# Design review: a nanobody against LivF

Target, the high-affinity branched-chain amino acid transport ATP-binding protein LivF: MSQIALNLKDVTSGYKASVVLRKLSFSVANGEAVALLGKNGMGKTTLLKTIMGYLPKQSGAVYVHGQDMTRLPPHRIARAGIAYAPQEHALFQDLSIRDNLRLGLANVSVFDERFAEIEPIFPVFATRLRQYAGTLSGGEQKMLLVARALMMRPSIILLDEITEGLQPSVIDRLAEALLWERSRHGTTLLLIEQNVPFALKVADRYAVLKQGEIIDEGDAKEQAAAESIYEHLRV

Starting binder, a 117-residue nanobody (VHH): EVQLVESGGGLVQPGRSLTLSCAASGSSFFVLLEGWYRQAPGKQRELVAAINDVGTIDADSVKGRFTISRDNAKNSIYLQMNSLRPEDTALYYCARFEAGPDDRTYWGQGTQVTVSS

Here is the predicted structure of the unmutated complex.
């Protein structure tokens, strides 16, 4: 009965004495994709860092696949099968594309097998594996970040505003990659986004975060979903 | 605030080994990435090895000779340097990328490694 991949119960978190998340309760089912939307500064990135153990939980609990991970250090939480794609500083600019992808693997002997599977999704990398990641465009770097997460074969992927500043064609490629991952592996996704069309394309369900609290939730497939979300984001 | 202090550098003969240490002190341990960089005279600083919660990597220039490791209990990372060559002569820095309100990279002051016959 492992119906819930990720469960937060009354989580309060922030930086030192500053509270950013306020008794937040939130869950993601196995194989579900949930988009968490909100303006900058509303606690979206803090939520992901709190799940990963990079910020202490002042109160509440975090469960991953039914296991209480509230007080575990980040490396133990990551080994529960979570790939985290942060908004910034995720790639080693001075390492090749190949080496950045290898950092997603505990056993590098499976590299060729894993890369062959994702190469059709990211053909831009097929002939450029020895190129330094720092020479890539911003869009290519975001594709590499997602590719590395897929190389890990995670049970859960946490994505932090991966579409910001990108061209529509790159955003479409990222959406295709995430939908492919869900179809192929049944992977659970939690997406932090401001790009509503992208979020609703990838997700089954949405939630809106405001001032550290979930203030709305809904089915991403409903015709009124975008309007409801935009109403919250415009105020 | 985090301070990083490297140690273990020195003068060593080619073919020998050396272990560098980097001890972190200060108020935070929320570490996303840690690494060793080096800078030789007249050259750009280059990443030598890196470690995260999943795995490690060494740069092509030191492939198979250098190994990074981490001891979380001592809040330290290490660089095991084997089969040292004169071209490994450089100032070696540790670096730490931490997750916070604004993500930050911290650098040590460096420890000199000189490989000379």
């Amino acid at each position: 009965m492992s119906q819930i991949a990720l469960n937060l119960k009354d989580v309060t978190s922030g930086y030192k004495a500053s509270v950013v998340l306020r008794k937040l309760s939130f869950s993601v089912a196995n194989g579900e994709a949930v988009a968490l939307l909100g303006k900058n500064g509303m606690g979206k990135t803090t939520l992901l860092k709190t799940i990963m153990g990079y910020l202490p939980k002042q109160s509440g609990a975090v469960y991953v696949h039914g296991q209480d991970m509230t007080r575990l250090p980040p490396h133990r939480i990551a080994r529960a099968g979570i790939a985290y794609a942060p908004q910034e500083h995720a790639l080693f600019q001075d390492l090749s594309i190949r080496d950045n992808l290898r950092l997603g693997l505990a056993n590098v002997s499976v590299f060729d097998e894993r890369f062959a599977e994702i190469e059709p999704i990211f053909p831009v990398f097929a002939t450029r594996l020895r190129q330094y990641a720092g020479t890539l465009s911003g869009g290519e770097q975001k594709m590499l970040l997602v590719a590395r997460a897929l190389m890990m074969r995670p049970s859960i992927i946490l994505l932090d505003e991966i579409t910001e500043g990108l061209q529509p064609s790159v955003i479409d490629r990222l959406a295709e990659a995430l939908l492919w991952e869900r179809s192929r592996h049944g992977t659970t996704l939690l997406l932090i986004e401001q790009n509503v069309p992208f979020a609703l394309k990838v997700a089954d369900r949405y939630a809106v975060l405001k001032q550290g609290e979930i203030i709305d939730e809904g089915d991403a497939k409903e015709q009124a979903a975008a309007e409801s979300i935009y109403e919250h984001l415009r105020v | 605030e985090v301070q990083l202090v490297e140690s273990g550098g020195g003068l060593v003969q080619p073919g020998r080994s050396l272990t560098l240490s980097c001890a972190a002190s200060g108020s935070s341990f929320f570490v996303l990435l840690e690494g060793w960089y080096r800078q030789a005279p007249g050259k750009q600083r280059e990443l030598v090895a890196a470690i995260n919660d999943v795995g490690t990597i060494d740069a092509d220039s030191v492939k198979g000779r250098f190994t990074i490791s981490r001891d979380n209990a001592k809040n330290s990372i290490y660089l095991q340097m084997n089969s040292l060559r004169p071209e490994d002569t450089a100032l070696y820095y540790c670096a730490r990328f931490e997750a916070g309100p604004d993500d930050r990279t911290y650098w040590g002051q460096g420890t000199q490694v000189t490989v000379s016959s």

The site on LivF combines loops with neighboring helices and strands. The binder's CDR1 rests against target Y54 and F92, while CDR2 covers target H75, L95, D99 and the stretch from R102 to L105. CDR3 reaches target Y15, K49, Y54 and H89. Residues are numbered sequentially along each chain, with no antibody numbering scheme.

None of these binders has been made or assayed, so all structures and outcomes are computed. Each candidate is compared with the parent sequence, meaning the best design up to that point.

## T56->I

Next to the parent sequence, the T56->I candidate is predicted to bind about equally well. In CDR2, threonine only grazes target L103, and isoleucine only grazes target V108. Elsewhere, the backbone of binder D53 gains a hydrogen bond to target R79 and binder F97 meets target F92, with no evident net benefit. T56 stays.

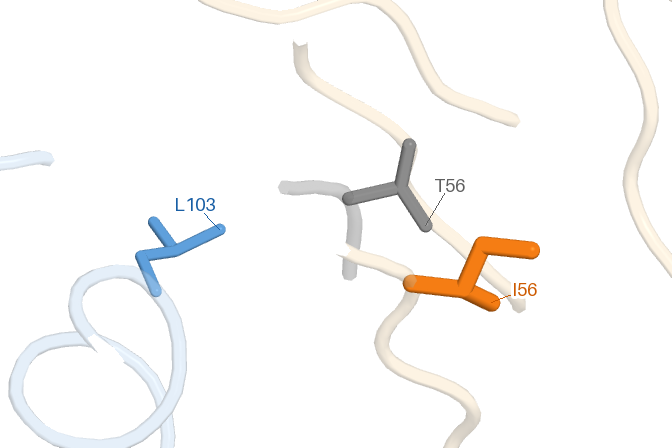
T56->I beside target L103, with the old side chain in gray, the new one in orange and target residues in blue. Here and below, any dashes link polar atoms that lie close in one sampled model; the discussion ignores those that don't recur across predictions.

## P101->N

The P101->N candidate shows no real gain or loss in predicted binding. The CDR3 proline lies against target Y15, whereas asparagine finds no lasting partner. New contacts from binder V54 to target M152 and from binder F97 to target F92 may offset the loss. The change is not carried forward.

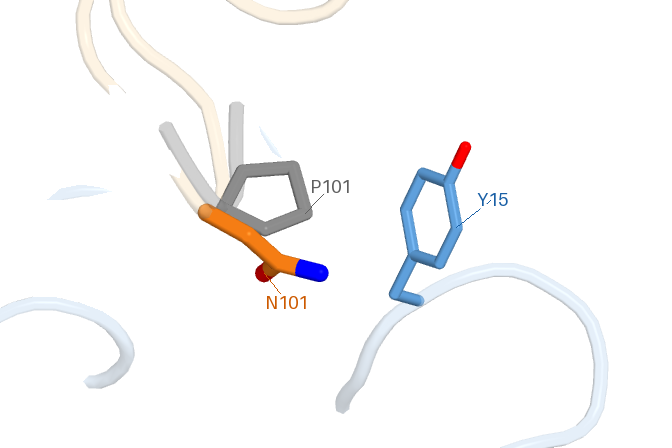
P101->N, shown with target Y15.

## N52->D

For N52->D, predicted binding moves in neither direction. The pose shifts, but both asparagine and aspartate at this CDR2 position make only glancing contact with target L103. Their similar shapes may explain why the added charge is tolerated. N52 stays.

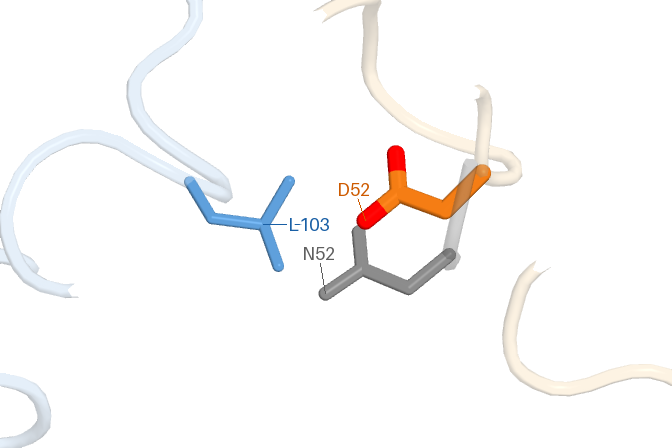
N52->D, shown with target L103.

## L33->S

Compared with the parent sequence, L33->S is predicted to bind better. This CDR1 residue sits against target F92 both before and after the change, and the new contacts appear elsewhere. The backbone of binder D53 hydrogen-bonds to target R79, binder V54 reaches target M152, and binder N72 hydrogen-bonds to target H75. A smaller, polar side chain may let the surrounding loops settle more closely. S33 joins the parent sequence.

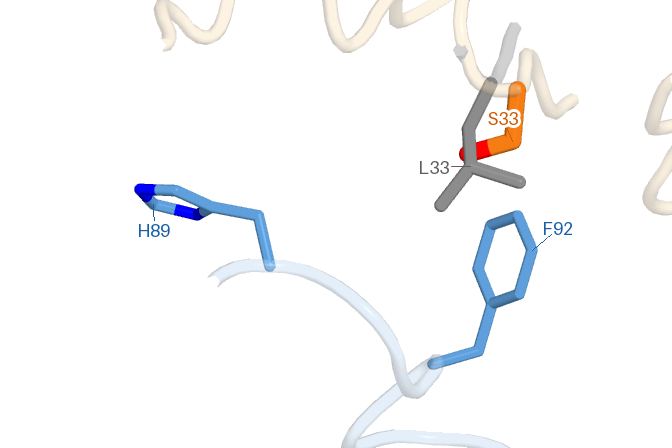
L33->S, shown with target H89 and F92.

## I57->G

The I57->G candidate is one to drop, with weaker predicted binding. The CDR2 isoleucine nestles among target L95, D99, R102 and L103, while glycine keeps only a trace of contact with L103. Binder F29 also loses target L55, and the backbone of binder D53 loses its bond to target R79. Removing the side chain probably leaves nonpolar surface uncovered and may loosen the loop.

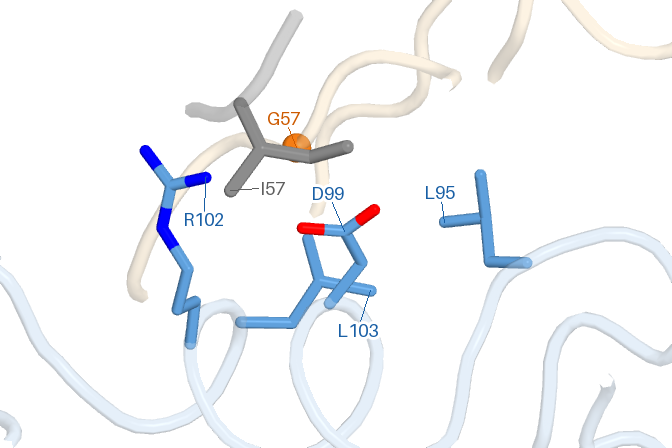
I57->G among target L95, D99, R102 and L103.

## T105->G

For T105->G, the computed effect on binding is essentially flat. The CDR3 threonine just brushes target H89, and glycine has no consistent contact. Binder F29 again loses target L55, which suggests that this contact matters little by itself. T105 stays.

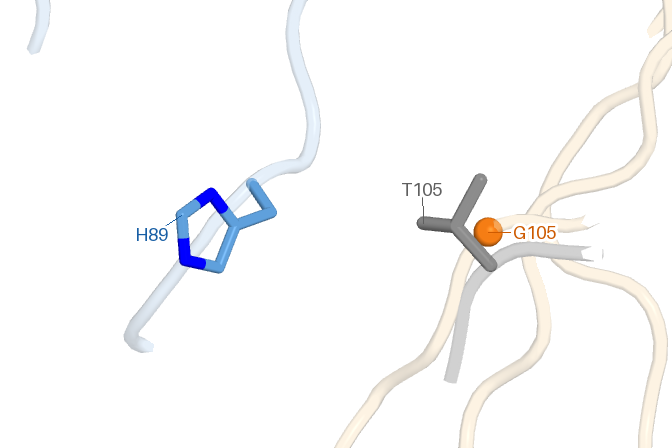
T105->G, shown with target H89.

## I57->V

Next to the parent sequence, I57->V is predicted to bind far better. Valine meets the same target residues as isoleucine, namely L95, D99, R102 and L103, so the contacts alone do not explain the gain. Both side chains are nonpolar and beta-branched, but valine is one carbon smaller. It plausibly fills the space that glycine leaves empty, with less crowding than isoleucine. V57 is carried forward.

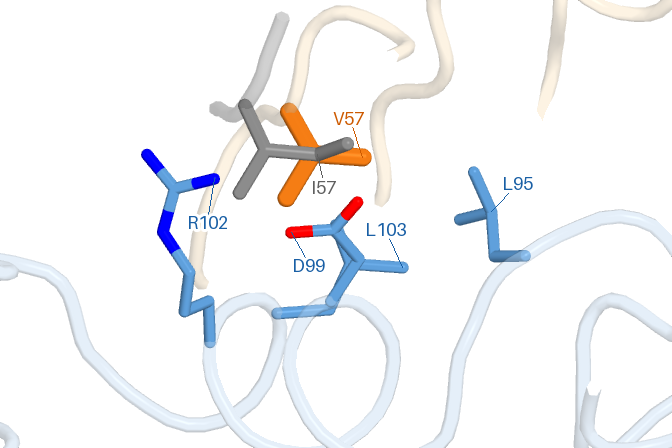
I57->V among target L95, D99, R102 and L103.

## S33->A

The S33->A candidate is set aside, as its modelled binding is worse. Alanine still lies against target F92, and the chemical difference is the missing hydroxyl. Since serine outranks both the larger leucine and the smaller alanine, polarity seems to matter here, although no specific hydrogen bond accounts for it.

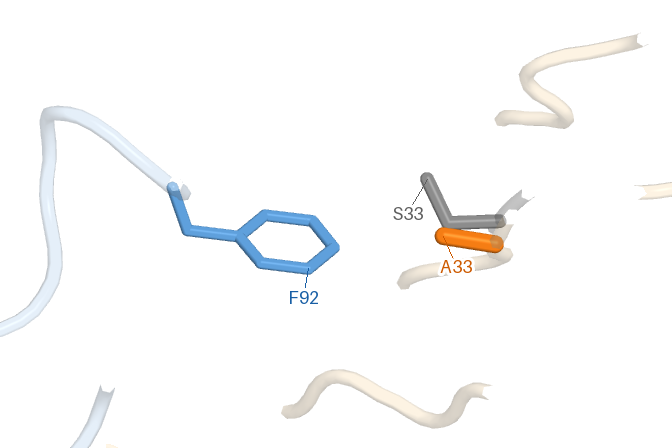
S33->A, shown with target F92.

## D58->Y

With D58->Y, predicted binding falls sharply. The CDR2 aspartate is at the fringe of target D99 and R102, and tyrosine keeps only a faint contact with D99. Binder N72 also loses its hydrogen bond to target H75. Such light contacts hardly explain so large a drop, but the negative charge may complement target R102, or the bulky ring may disturb the loop. D58 stays.

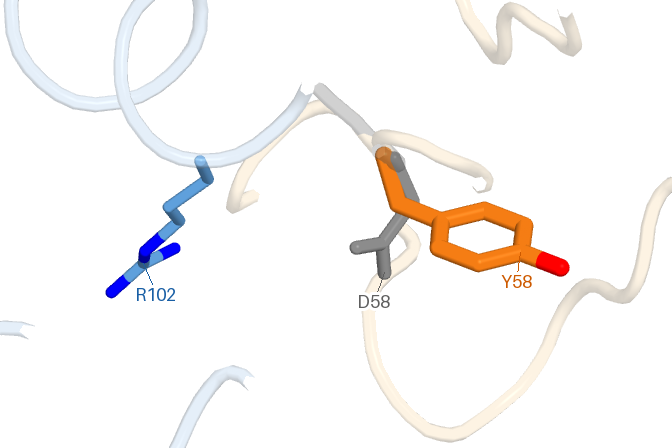
D58->Y, shown with target R102.

## F30->L

Against the parent sequence, F30->L is expected to bind about as well. Leucine preserves this CDR1 position's contact with target Y54 and adds one with target P74. An aromatic ring thus appears unnecessary when another sizeable nonpolar group takes its place. With no clear advantage to the change, F30 stays.

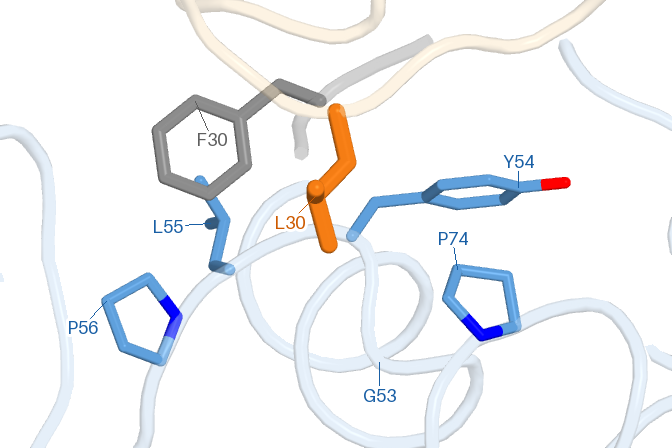
F30->L, shown with target G53, Y54, L55, P56 and P74.

## D53->N

The D53->N candidate brings neither gain nor loss in modelled binding. In the parent sequence, this CDR2 aspartate hydrogen-bonds to target Y54 and leans on target P74 and H75. Asparagine keeps the bond and the H75 contact, suggesting that hydrogen bonding matters more here than charge. D53 stays.

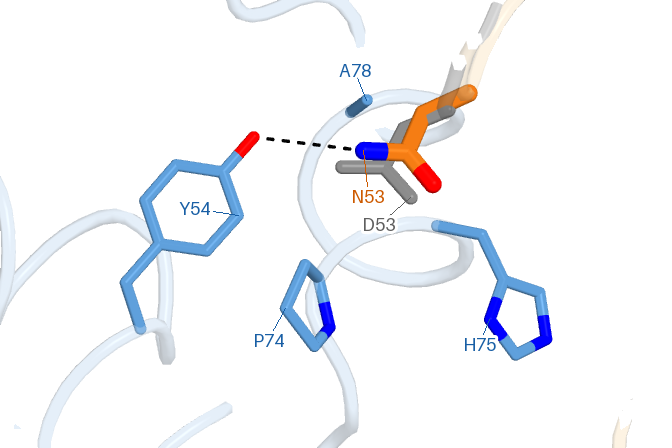
D53->N, shown with target Y54, P74, H75 and A78.

## N52->I + V57->Y

With N52->I + V57->Y, predicted binding goes steeply downward. In the parent sequence, binder N52 skims target L103 and binder V57 fits among target L95, D99, R102 and L103. The candidate cannot be placed reliably on LivF, so its contacts are unknown. Tyrosine may be too large for a space that suits valine, but neither change is isolated and either could be responsible. Both are discarded.

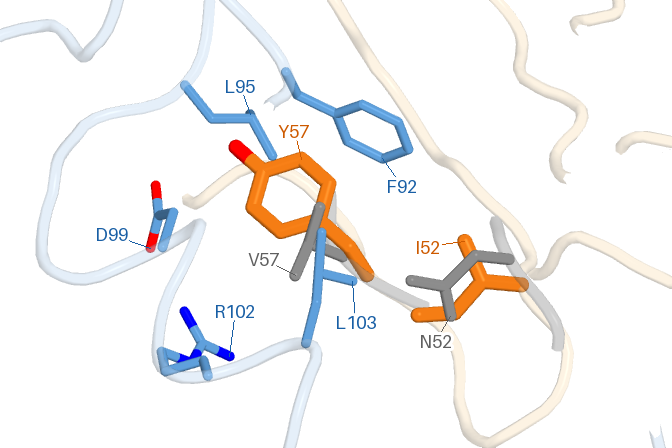
N52->I + V57->Y, shown with target F92, L95, D99, R102 and L103.

## A50->N

Next to the parent sequence, A50->N is predicted to bind far worse. The methyl group of this CDR2 alanine rests on target F92, while the asparagine candidate yields no trustworthy binding geometry. A likely reading is that the spot is too tight or too nonpolar for an amide. A50 stays.

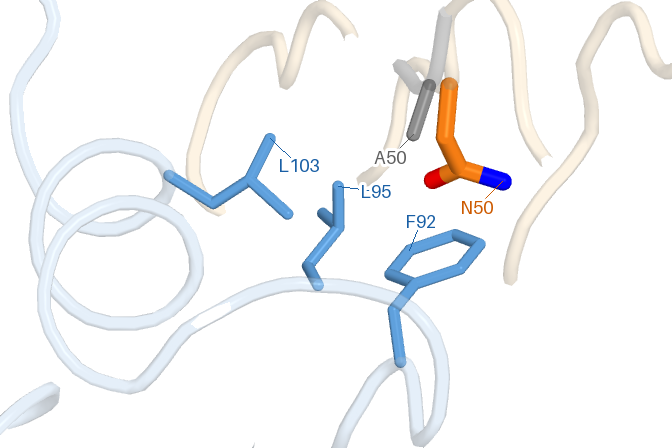
A50->N laid onto the pose of the parent sequence, with target F92, L95 and L103.

## A50->Y + A99->D

The A50->Y + A99->D candidate is dropped, with far weaker predicted binding. In the parent sequence, binder A50 contacts target F92, and binder A99 in CDR3 contacts target K49. An aspartate could in principle pair with that lysine, but the candidate's placement is too uncertain to tell. Crowding at binder position 50 would fit the A50->N result, although a cost from A99->D cannot be excluded.

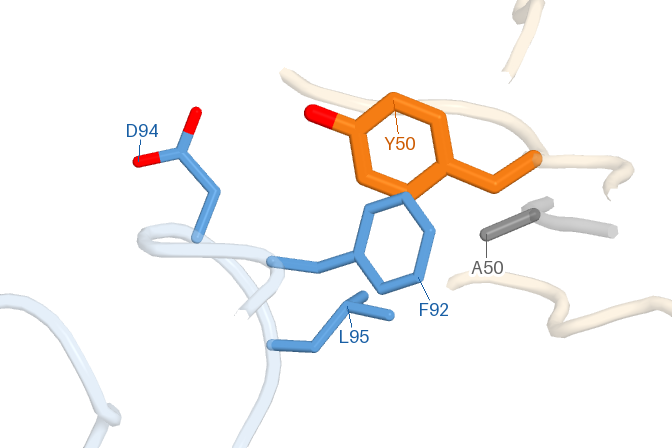
A50->Y, shown with target F92, D94 and L95.

## S33->N + F97->L

With S33->N + F97->L, predicted binding moves upward. Binder N33 keeps the contact with target F92 and, like serine, is compact and polar. In CDR3, binder F97 lies against target F92, whereas L97 lies against target H89. This comparison alone cannot divide the credit between the changes, and both enter the parent sequence.

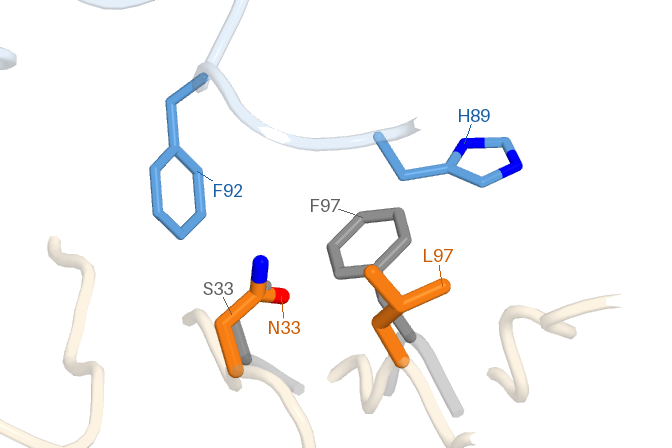
S33->N + F97->L, shown with target H89 and F92.

## L97->F

Compared with the parent sequence, L97->F is predicted to bind worse. The restored phenylalanine gives up leucine's contact with target H89 and only grazes target F92. Binder N33 gains a hydrogen bond to the backbone of target H89, apparently too little to compensate. This reversal isolates position 97: alongside N33, leucine is favored, perhaps because it fits against the histidine more easily than a rigid ring does. L97 stays.

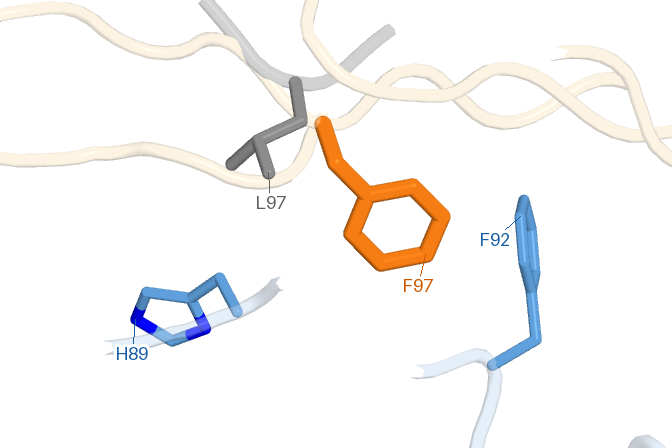
L97->F, shown with target H89 and F92.

## V31->A

The V31->A candidate is a keeper, with better predicted binding. Neither side chain at this CDR1 position has more than marginal contact with target Y54, but the adjacent binder F30 now reaches target P73. The benefit may be indirect, with the smaller residue letting the loop present its neighbor more fully. A31 is carried forward.

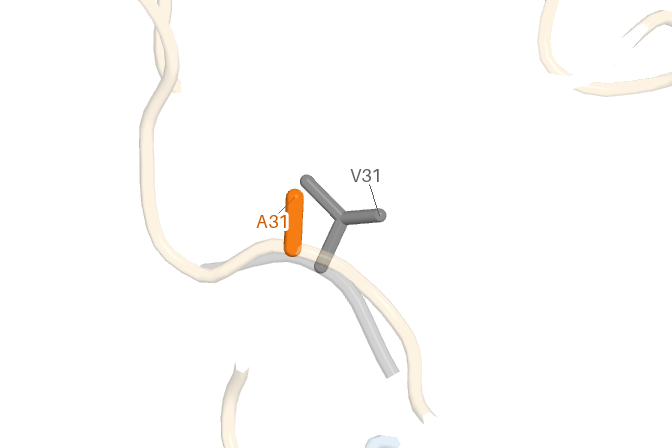
V31->A, with no target residue near enough to be drawn.

## The final design

The best design overall carries V31->A + L33->N + I57->V + F97->L. It is predicted to bind far better than the starting binder, and its interface is modelled with confidence.

Final sequence: EVQLVESGGGLVQPGRSLTLSCAASGSSFFALNEGWYRQAPGKQRELVAAINDVGTVDADSVKGRFTISRDNAKNSIYLQMNSLRPEDTALYYCARLEAGPDDRTYWGQGTQVTVSS

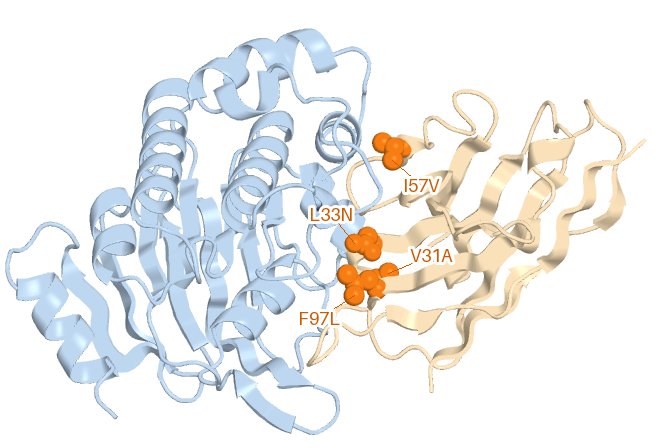
The whole final complex, with LivF in pale blue, the binder in pale orange and the side chains that differ from the start as orange spheres.

## What LivF wants from a binder

The predictions favor small nonpolar side chains facing target F92, L95 and L103. Binder A50 rests on target F92, assisted by framework L47, and both candidates that enlarge position 50 fare far worse. Binder position 57 does best with valine: isoleucine ranks well below it, glycine lower still, and tyrosine appears only in a strongly disfavored pair.

Near target H89 and F92, the predictions favor a compact polar residue at binder position 33, serine or asparagine, over leucine or alanine. With asparagine there, leucine is preferred to phenylalanine at binder position 97. Around target Y54, they favor a nonpolar CDR1 face, with phenylalanine or leucine at position 30 and alanine at 31, while either aspartate or asparagine at binder position 53 supplies a hydrogen bond.

In the final model, binder N52 also hydrogen-bonds to the backbone of target L103, and binder N72 to target H75. Target K49 is held by the backbone of binder G100 and a salt bridge from binder D103. The individual worth of these bonds is untested.

The changes to avoid, by these predictions, are added bulk at binder positions 50 and 57, loss of the side chain at 57, and tyrosine in place of binder D58. Binder positions 56, 101 and 105 tolerate the changes tried, but light contact is no guarantee of freedom: positions 31 and 58 scarcely meet LivF, and both alter predicted binding.